User: The target is a lipocalin-like domain-containing protein from Roseivirga: MKKSIYLLLLISFASCRNTDHLSPLDLVGTWQNTALNVDINSVNDTDSMSTLVVAPGEWEKVLSIKPIKTTYWTDGTFASVYIGLDGKELGREKGKWSISNDSLILVSNNYRNAYRVTFSKDQARFVSLLDWDQDGSRDDLYDGWQKKVN

The starting binder is a nanobody: QVQLVESGGGLVQAGGSLRLSCAASGANVNLLRVTWFRQAPGKEREFVAAVLTVLDITTYLPSVKGRFTISRDNAKNTVYLQMSSLKPEDTAVYYCGGKIFPPSQSRDDYNYWGQGTQVTVSS

Co-folded model of the target and the binder:
Amino acid sequence: MKKSIYLLLLISFASCRNTDHLSPLDLVGTWQNTALNVDINSVNDTDSMSTLVVAPGEWEKVLSIKPIKTTYWTDGTFASVYIGLDGKELGREKGKWSISNDSLILVSNNYRNAYRVTFSKDQARFVSLLDWDQDGSRDDLYDGWQKKVN
Amino acid sequence: QVQLVESGGGLVQAGGSLRLSCAASGANVNLLRVTWFRQAPGKEREFVAAVLTVLDITTYLPSVKGRFTISRDNAKNTVYLQMSSLKPEDTAVYYCGGKIFPPSQSRDDYNYWGQGTQVTVSS
Repeated sequence: MKKSIYLLLLISFASCRNTDHLSPLDLVGTWQNTALNVDINSVNDTDSMSTLVVAPGEWEKVLSIKPIKTTYWTDGTFASVYIGLDGKELGREKGKWSISNDSLILVSNNYRNAYRVTFSKDQARFVSLLDWDQDGSRDDLYDGWQKKVN
Repeated sequence: QVQLVESGGGLVQAGGSLRLSCAASGANVNLLRVTWFRQAPGKEREFVAAVLTVLDITTYLPSVKGRFTISRDNAKNTVYLQMSSLKPEDTAVYYCGGKIFPPSQSRDDYNYWGQGTQVTVSS
């Protein structure tokens, strides 16, 4: 009797566990940036750091462009489209995506970035260490949010 | 259609100063990562300085650090490279390159290039 109740609780916790495995099915589609935090380390070759913060609803005000649209296709390609505040296309980024060791790998021209992606409803959080200040070190913490667009 | 136009190059004696300009059109300079490169005859293009304009964070080639300063004027939609204590080895064509600021990506190819401006430092 008591062992059965304990076993059911353990099974329920295991069954309700939120898995962190990245699935192509969750990624495929079109996404739009909503928020961003970038912690930039080693500013001007010092121990100083700076933080870029784009709060929800602040994208256009802070970055002077519309939220970026990124589409992931089933054939392993992606594209990001950059649109100015006047509605004109400013540019595109294209490349390949894949999943390796539970990370999203983006490859375009001469770069390769790896992201930890977690999903919650129609939102996704992308986390990576990048070289945002071009000091040669991948020590800048990117933490970005996107929503899936219909 | 982002366009970048360099200006301000010229001939200067060693120890002198120049200010280069990179005027942007078709996009607000705040959305760009703007980088100065240079290319001397017979050499590969090399990085000189960059500014992450939204935070005004700068990065320099070690050999120019302390002599060159990258800055911006948002009202003129322009990025500057102030060069001082110039040496003959600074002689090159200087280019500005621009990349639309992509928060999810770094170590990018540059999408936009100016035509370049010649800097000649005589001994």

Where does it sit?

Advisor: Its CDR loops meet a hydrophobic patch including target L52, L63, Y82 and L90, and a loop carrying target W132, D133 and Q134. Numbering is sequential along each chain, without an antibody scheme. All structures and binding changes here are computed, with nothing measured in a lab. Each mutant is compared with the reference, the best design up to that point.

User: Is the F101Y, N111D mutant predicted to bind worse than the starting design?

Advisor: No, they're comparable. In CDR3, tyrosine packs against target L52, L63 and W132 just as F101 does, suggesting room for the hydroxyl. Binder position 111 has no steady contact either way. The reference stays.

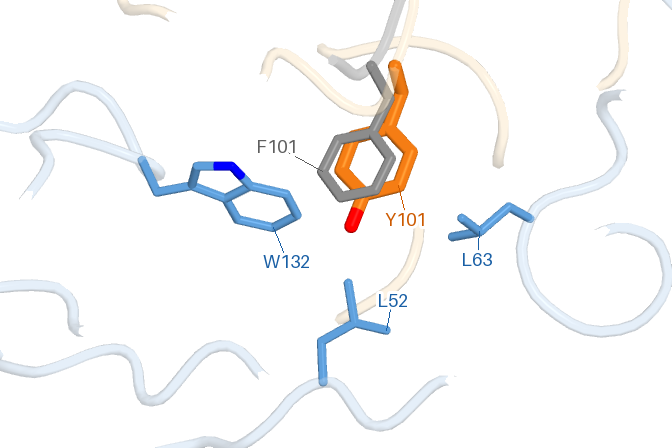
F101Y beside target L52, L63 and W132, with the old side chain gray, the new one orange and target residues blue. Here and below, any dashes link polar atoms that lie close in one sampled model; the text goes by what most predictions agree on, which may be fewer bonds.

User: Does I57H with Q105A lose or gain predicted affinity?

Advisor: It loses affinity. In the reference, I57 in CDR2 rests on target I40 and V43, and Q105 in CDR3 on target Y111. Polar histidine may suit those aliphatic partners poorly, but the mutant has no reliable pose to show it.

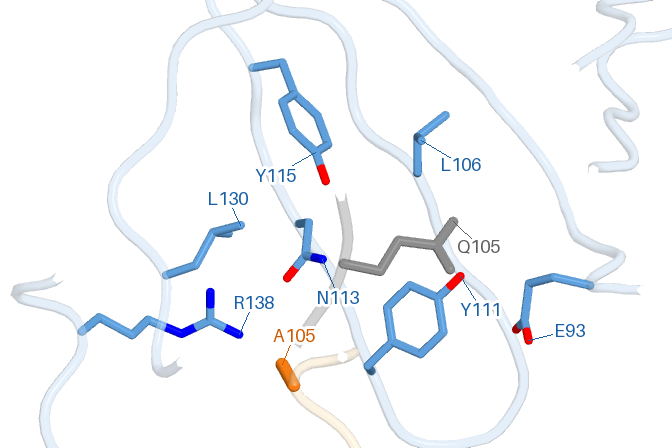
Q105A laid onto the reference pose, near target Y111, N113 and Y115.

User: Is modelled binding enhanced by L55D with F101V?

Advisor: No, diminished, and the placement becomes uncertain. Binder L55 in CDR2 and F101 both lean on target L52. Adding charge at one and removing the ring at the other plausibly weakens that nonpolar contact.

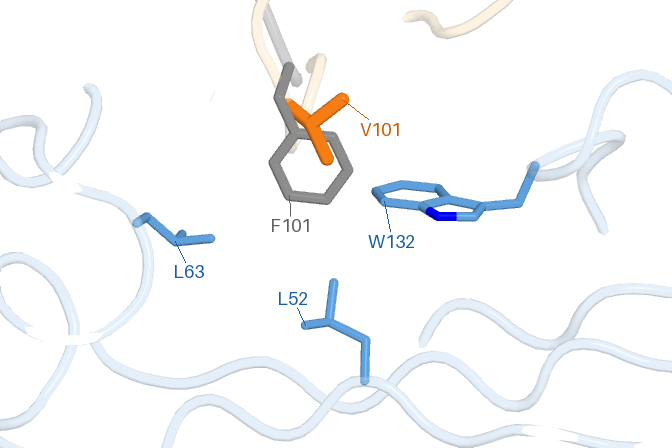
F101V with target L52, L63 and W132.

User: Do R33G, F101Y and D109R make the binder less effective in the predictions?

Advisor: Yes, less effective, with no dependable pose. R33 in CDR1 normally hydrogen-bonds to the target W132 backbone and lies against Q134, which glycine has no side chain to do. D109 in CDR3 only grazes target N109 and N110. F101Y was tolerated earlier, so suspicion falls on the other two.

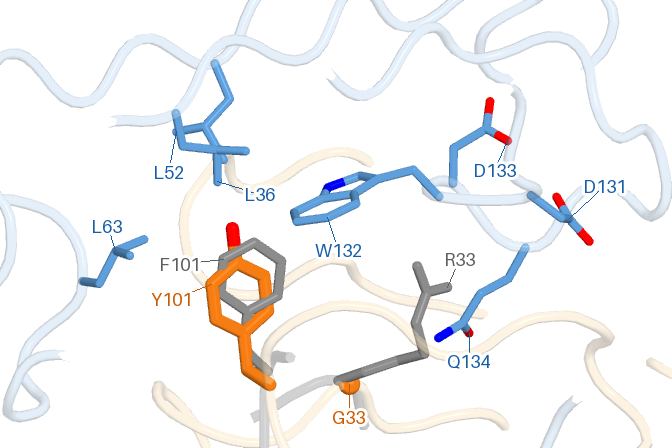
F101Y and R33G among target L52, L63, W132 and Q134.

User: P103N, S106Q and D109G, all in CDR3: keep or toss?

Advisor: Either; predicted binding is about the same, so the reference stays. P103 has a backbone hydrogen bond to target W132 and touches Y142, whereas asparagine bonds to target T70, perhaps an even trade. Binder positions 106 and 109 make little contact before or after.

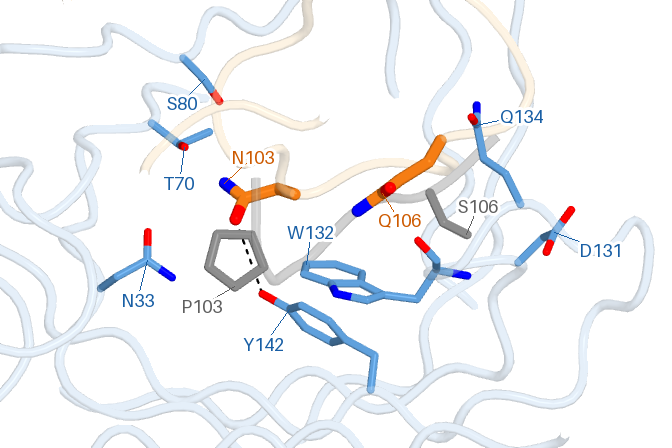
P103N and S106Q near target T70, W132 and Y142, with the old binder laid onto the new pose.

User: Is the L32N, L52V, V54I mutant worse at binding?

Advisor: No, it's predicted to be better, and becomes the reference. In CDR2, binder L52 only brushes target I40 and W132, while valine settles against W132 and D133. Position 54 moves from target L52 to V62 as isoleucine. Position 32 in CDR1 has no steady contact in either form. The CDR2 repacking may explain the gain, though neighboring contacts also change.

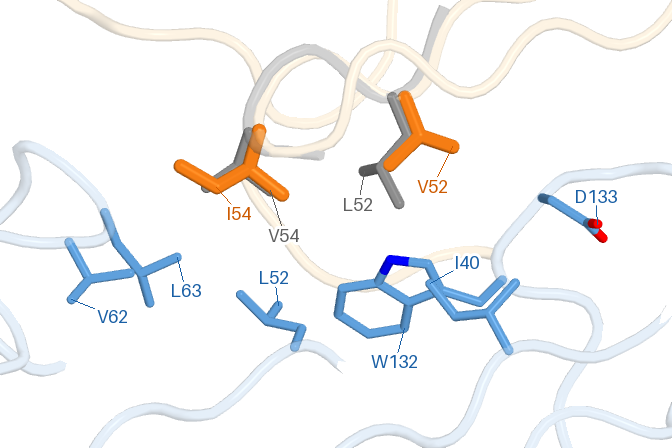
V54I and L52V with target L52, V62, W132 and D133.

User: Does I54M, P103R, D109W gain or lose affinity against that new reference?

Advisor: Neither, by prediction, so it isn't carried forward. Methionine keeps the contact with target V62. Arginine trades proline's packing on target L130 and W132 for hydrogen bonds to T70, S80 and N113. Tryptophan removes a like charge near target E93 and packs there. Several CDR2 contacts disappear, possibly offsetting any benefit.

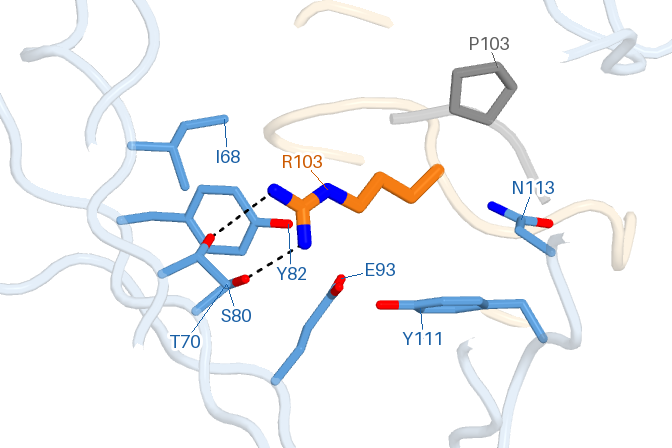
P103R near target T70, S80, Y111 and N113.

User: Is binding enhanced by L31A with T53P?

Advisor: Yes, enhanced in the model, and this becomes the reference. L31 in CDR1 has no steady partner by now, whereas the smaller alanine nestles against target L63. Position 53 makes no steady contact before or after; proline might stiffen CDR2. Some packing is lost elsewhere, so contacts only partly explain the gain.

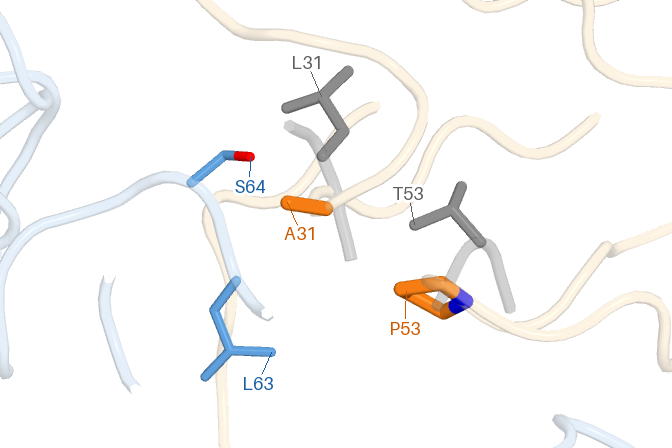
L31A and T53P with target L63 and S64, the old binder laid onto the new pose.

User: Do P103G and Q105A render the binder less effective?

Advisor: No, more effective as computed, and both join the reference. Position 103 touches the target only lightly either way. Q105 merely skims the surface, but alanine packs against target L130, D131 and W132 and makes a backbone hydrogen bond to Q134. Smaller residues may let CDR3 sit closer. Q105A also appeared in the weaker I57H mutant, so its effect may depend on context, or histidine may have caused that loss.

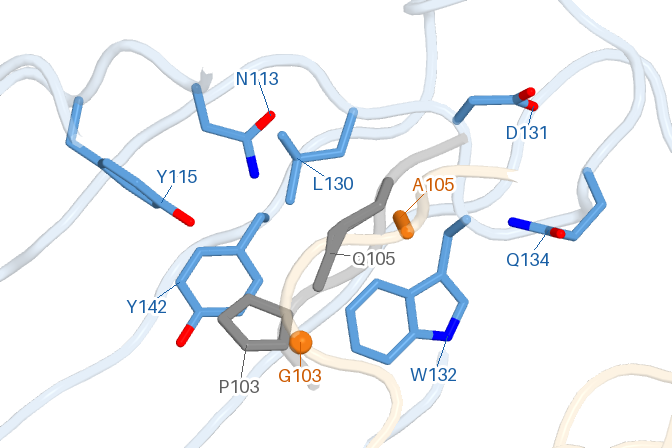
Q105A and P103G beside target L130, D131, W132 and Q134.

User: I57F with P102M: keep or toss?

Advisor: Toss; predicted binding worsens sharply. Phenylalanine keeps target I40 but exchanges V43 and S50 for D133. In CDR3, methionine extends beyond proline's partner, target W132, to L36, W59, L63, I65 and I68. That added packing doesn't rescue the mutant. Losing proline may disturb the loop, since binder S104 loses its backbone bond to target N113.

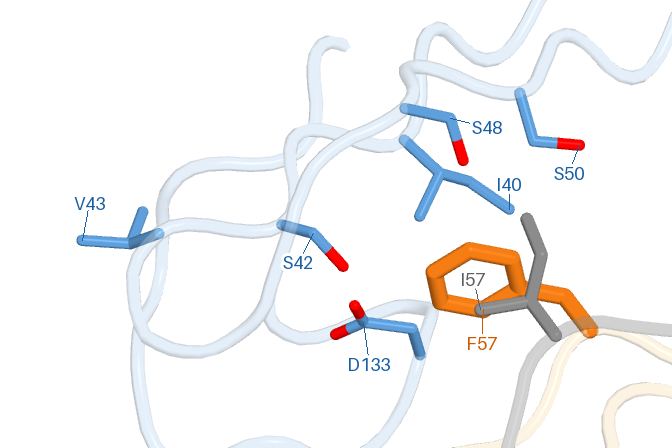
I57F among target I40, V43, S50 and D133.

User: Is the L55I, D108E, Y112F mutant worse at binding?

Advisor: Yes, it's predicted to be worse. Isoleucine keeps target L52 and adds T51, and E108 in CDR3 gains a backbone bond to target N110. But Y112, also in CDR3, hydrogen-bonds to the target L90 backbone, while phenylalanine makes no steady contact. The missing hydroxyl is a plausible cause.

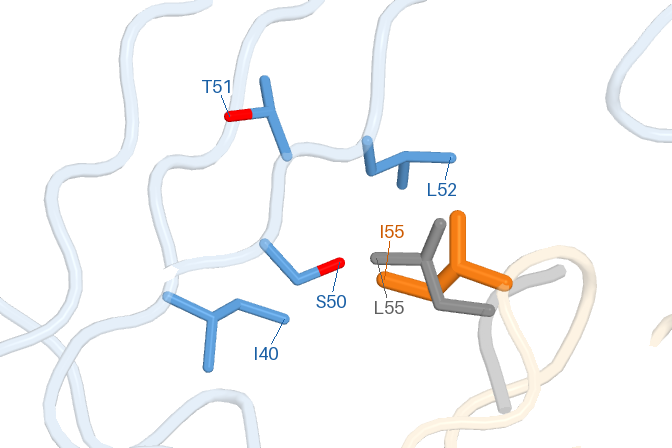
L55I beside target T51 and L52.

User: Does S106R with Y110F lose or gain affinity?

Advisor: It loses a great deal of predicted affinity. S106 hydrogen-bonds to the target N110 backbone, whereas arginine lies against target Y111. Y110 in CDR3 hydrogen-bonds to target Q134, which phenylalanine hardly reaches. Both substitutions remove a hydroxyl that may help hold the loop in place.

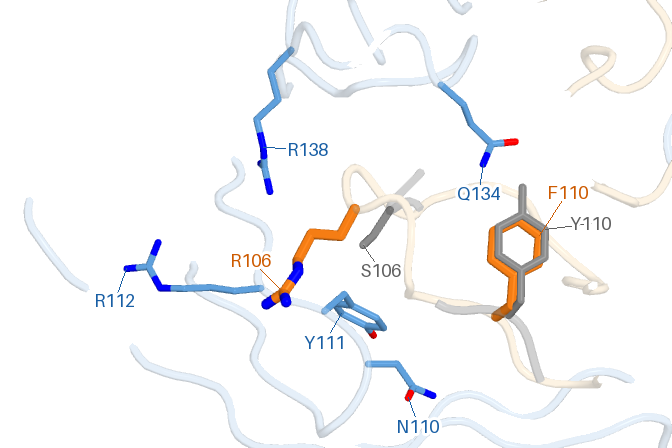
S106R and Y110F with target N110, Y111 and Q134.

User: Is binding enhanced by A50T, F101S and R107F?

Advisor: No, it's greatly diminished in the model, and the pose shifts. In the reference, F101 packs among target W59, L63, I65, I68 and Y82; small, polar serine retains only I65. R107 in CDR3 bonds to the target Q134 backbone, while phenylalanine packs on L130 and W132 instead. Position 50 in CDR2 touches target Q134 either way. Emptying the hydrophobic patch probably contributes.

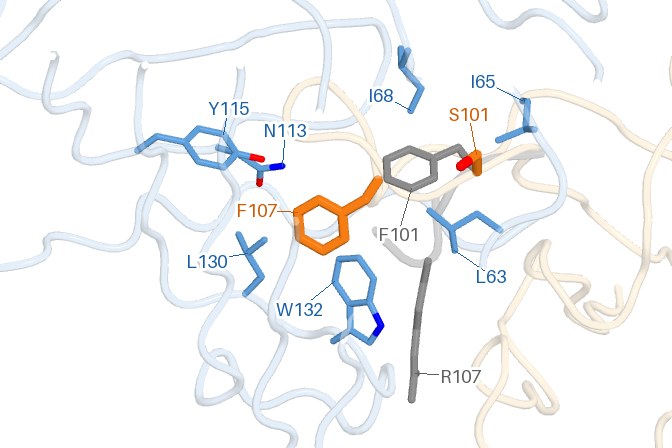
F101S and R107F with target L63, I65, L130 and W132.

User: Do N28L, R33K and F101L make the binder less effective?

Advisor: Yes, far less effective by prediction, with no trustworthy pose. Leucine cannot reproduce the side-chain hydrogen bond from N28 in CDR1 to target S64. Lysine keeps R33's charge and leucine keeps F101's nonpolar character, but neither keeps the shape, which may matter here.

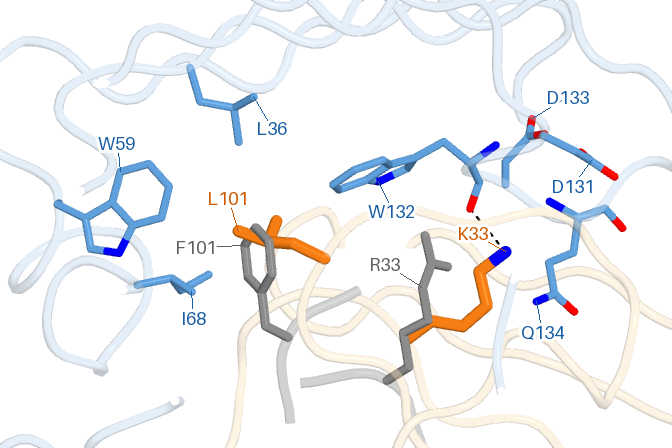
F101L and R33K near target W59, I68, W132 and Q134.

User: R33F with F101V: keep or toss?

Advisor: Toss; computed binding worsens. F33 lies against target W132 and Q134 but lacks arginine's hydrogen bond. V101 touches only target W132, and binder P102 takes over W59 and I68, perhaps a partial replacement for the ring. The salt bridge from binder K99 to target E93 also goes.

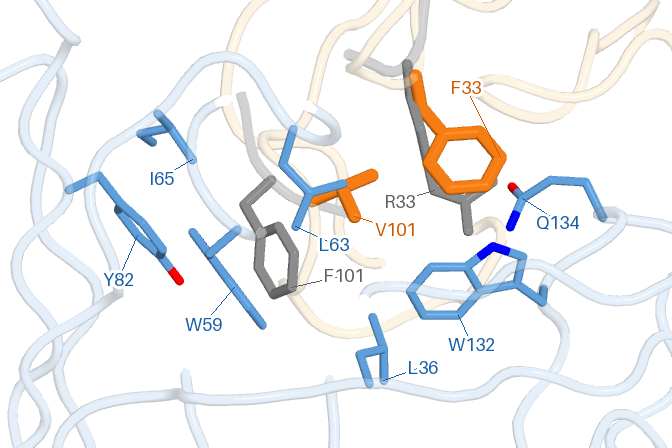
F101V and R33F with target W59, L63, W132 and Q134.

User: Is the D109R, Y112L mutant worse at binding?

Advisor: Yes, much worse in the prediction. D109 packs on target N110 and Y111 near the like-charged E93, so arginine looks attractive on charge alone. Leucine, however, cannot make Y112's bond to the target L90 backbone. With no reliable pose, the cause remains open.

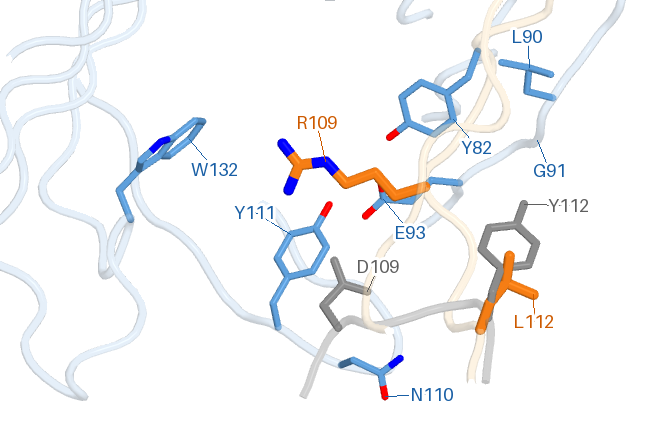
D109R and Y112L laid onto the reference pose, near target L90, E93, N110 and Y111.

User: Does R33G with Y112K lose or gain affinity?

Advisor: It loses predicted affinity heavily and has no convincing pose. These substitutions remove the side chains that bond to the target backbone at W132 and L90, which fits the earlier losses involving either position.

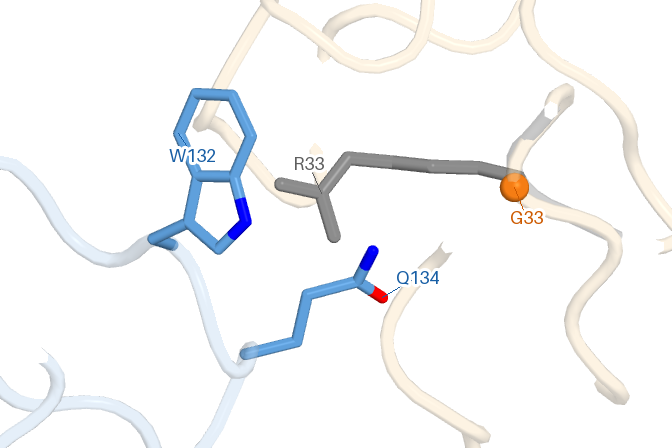
R33G beside target W132 and Q134.

User: Which design comes out best?

Advisor: The reference carrying L31A, L32N, L52V, T53P, V54I, P103G and Q105A. It is predicted to bind far better than the start, with a confidently modelled interface.

Its sequence is: QVQLVESGGGLVQAGGSLRLSCAASGANVNANRVTWFRQAPGKEREFVAAVVPILDITTYLPSVKGRFTISRDNAKNTVYLQMSSLKPEDTAVYYCGGKIFPGSASRDDYNYWGQGTQVTVSS

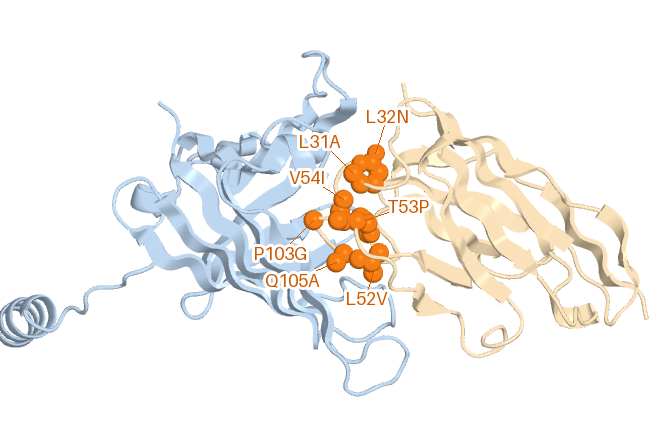
The final complex, target pale blue and binder pale orange, with side chains that differ from the start as orange spheres.

User: What does this target want from a binder?

Advisor: The predictions favor an aromatic ring at binder position 101, against the patch around target L63, I65 and Y82, with proline beside it. They favor aliphatic residues at 52, 54, 55 and 57 in CDR2, and small ones at 31 and 105, where alanine packs closely. Position 103 tolerates varied side chains.

They also favor keeping the hydrogen bonds from binder R33, S106, R107 and Y112 to the target backbone, and from Y110 to target Q134. Avoid shrinking F101, replacing R33, stripping those hydroxyls, or putting rings at 57, and don't assume extra packing means a better design. Because substitutions always came in groups, each residue's individual role remains an inference.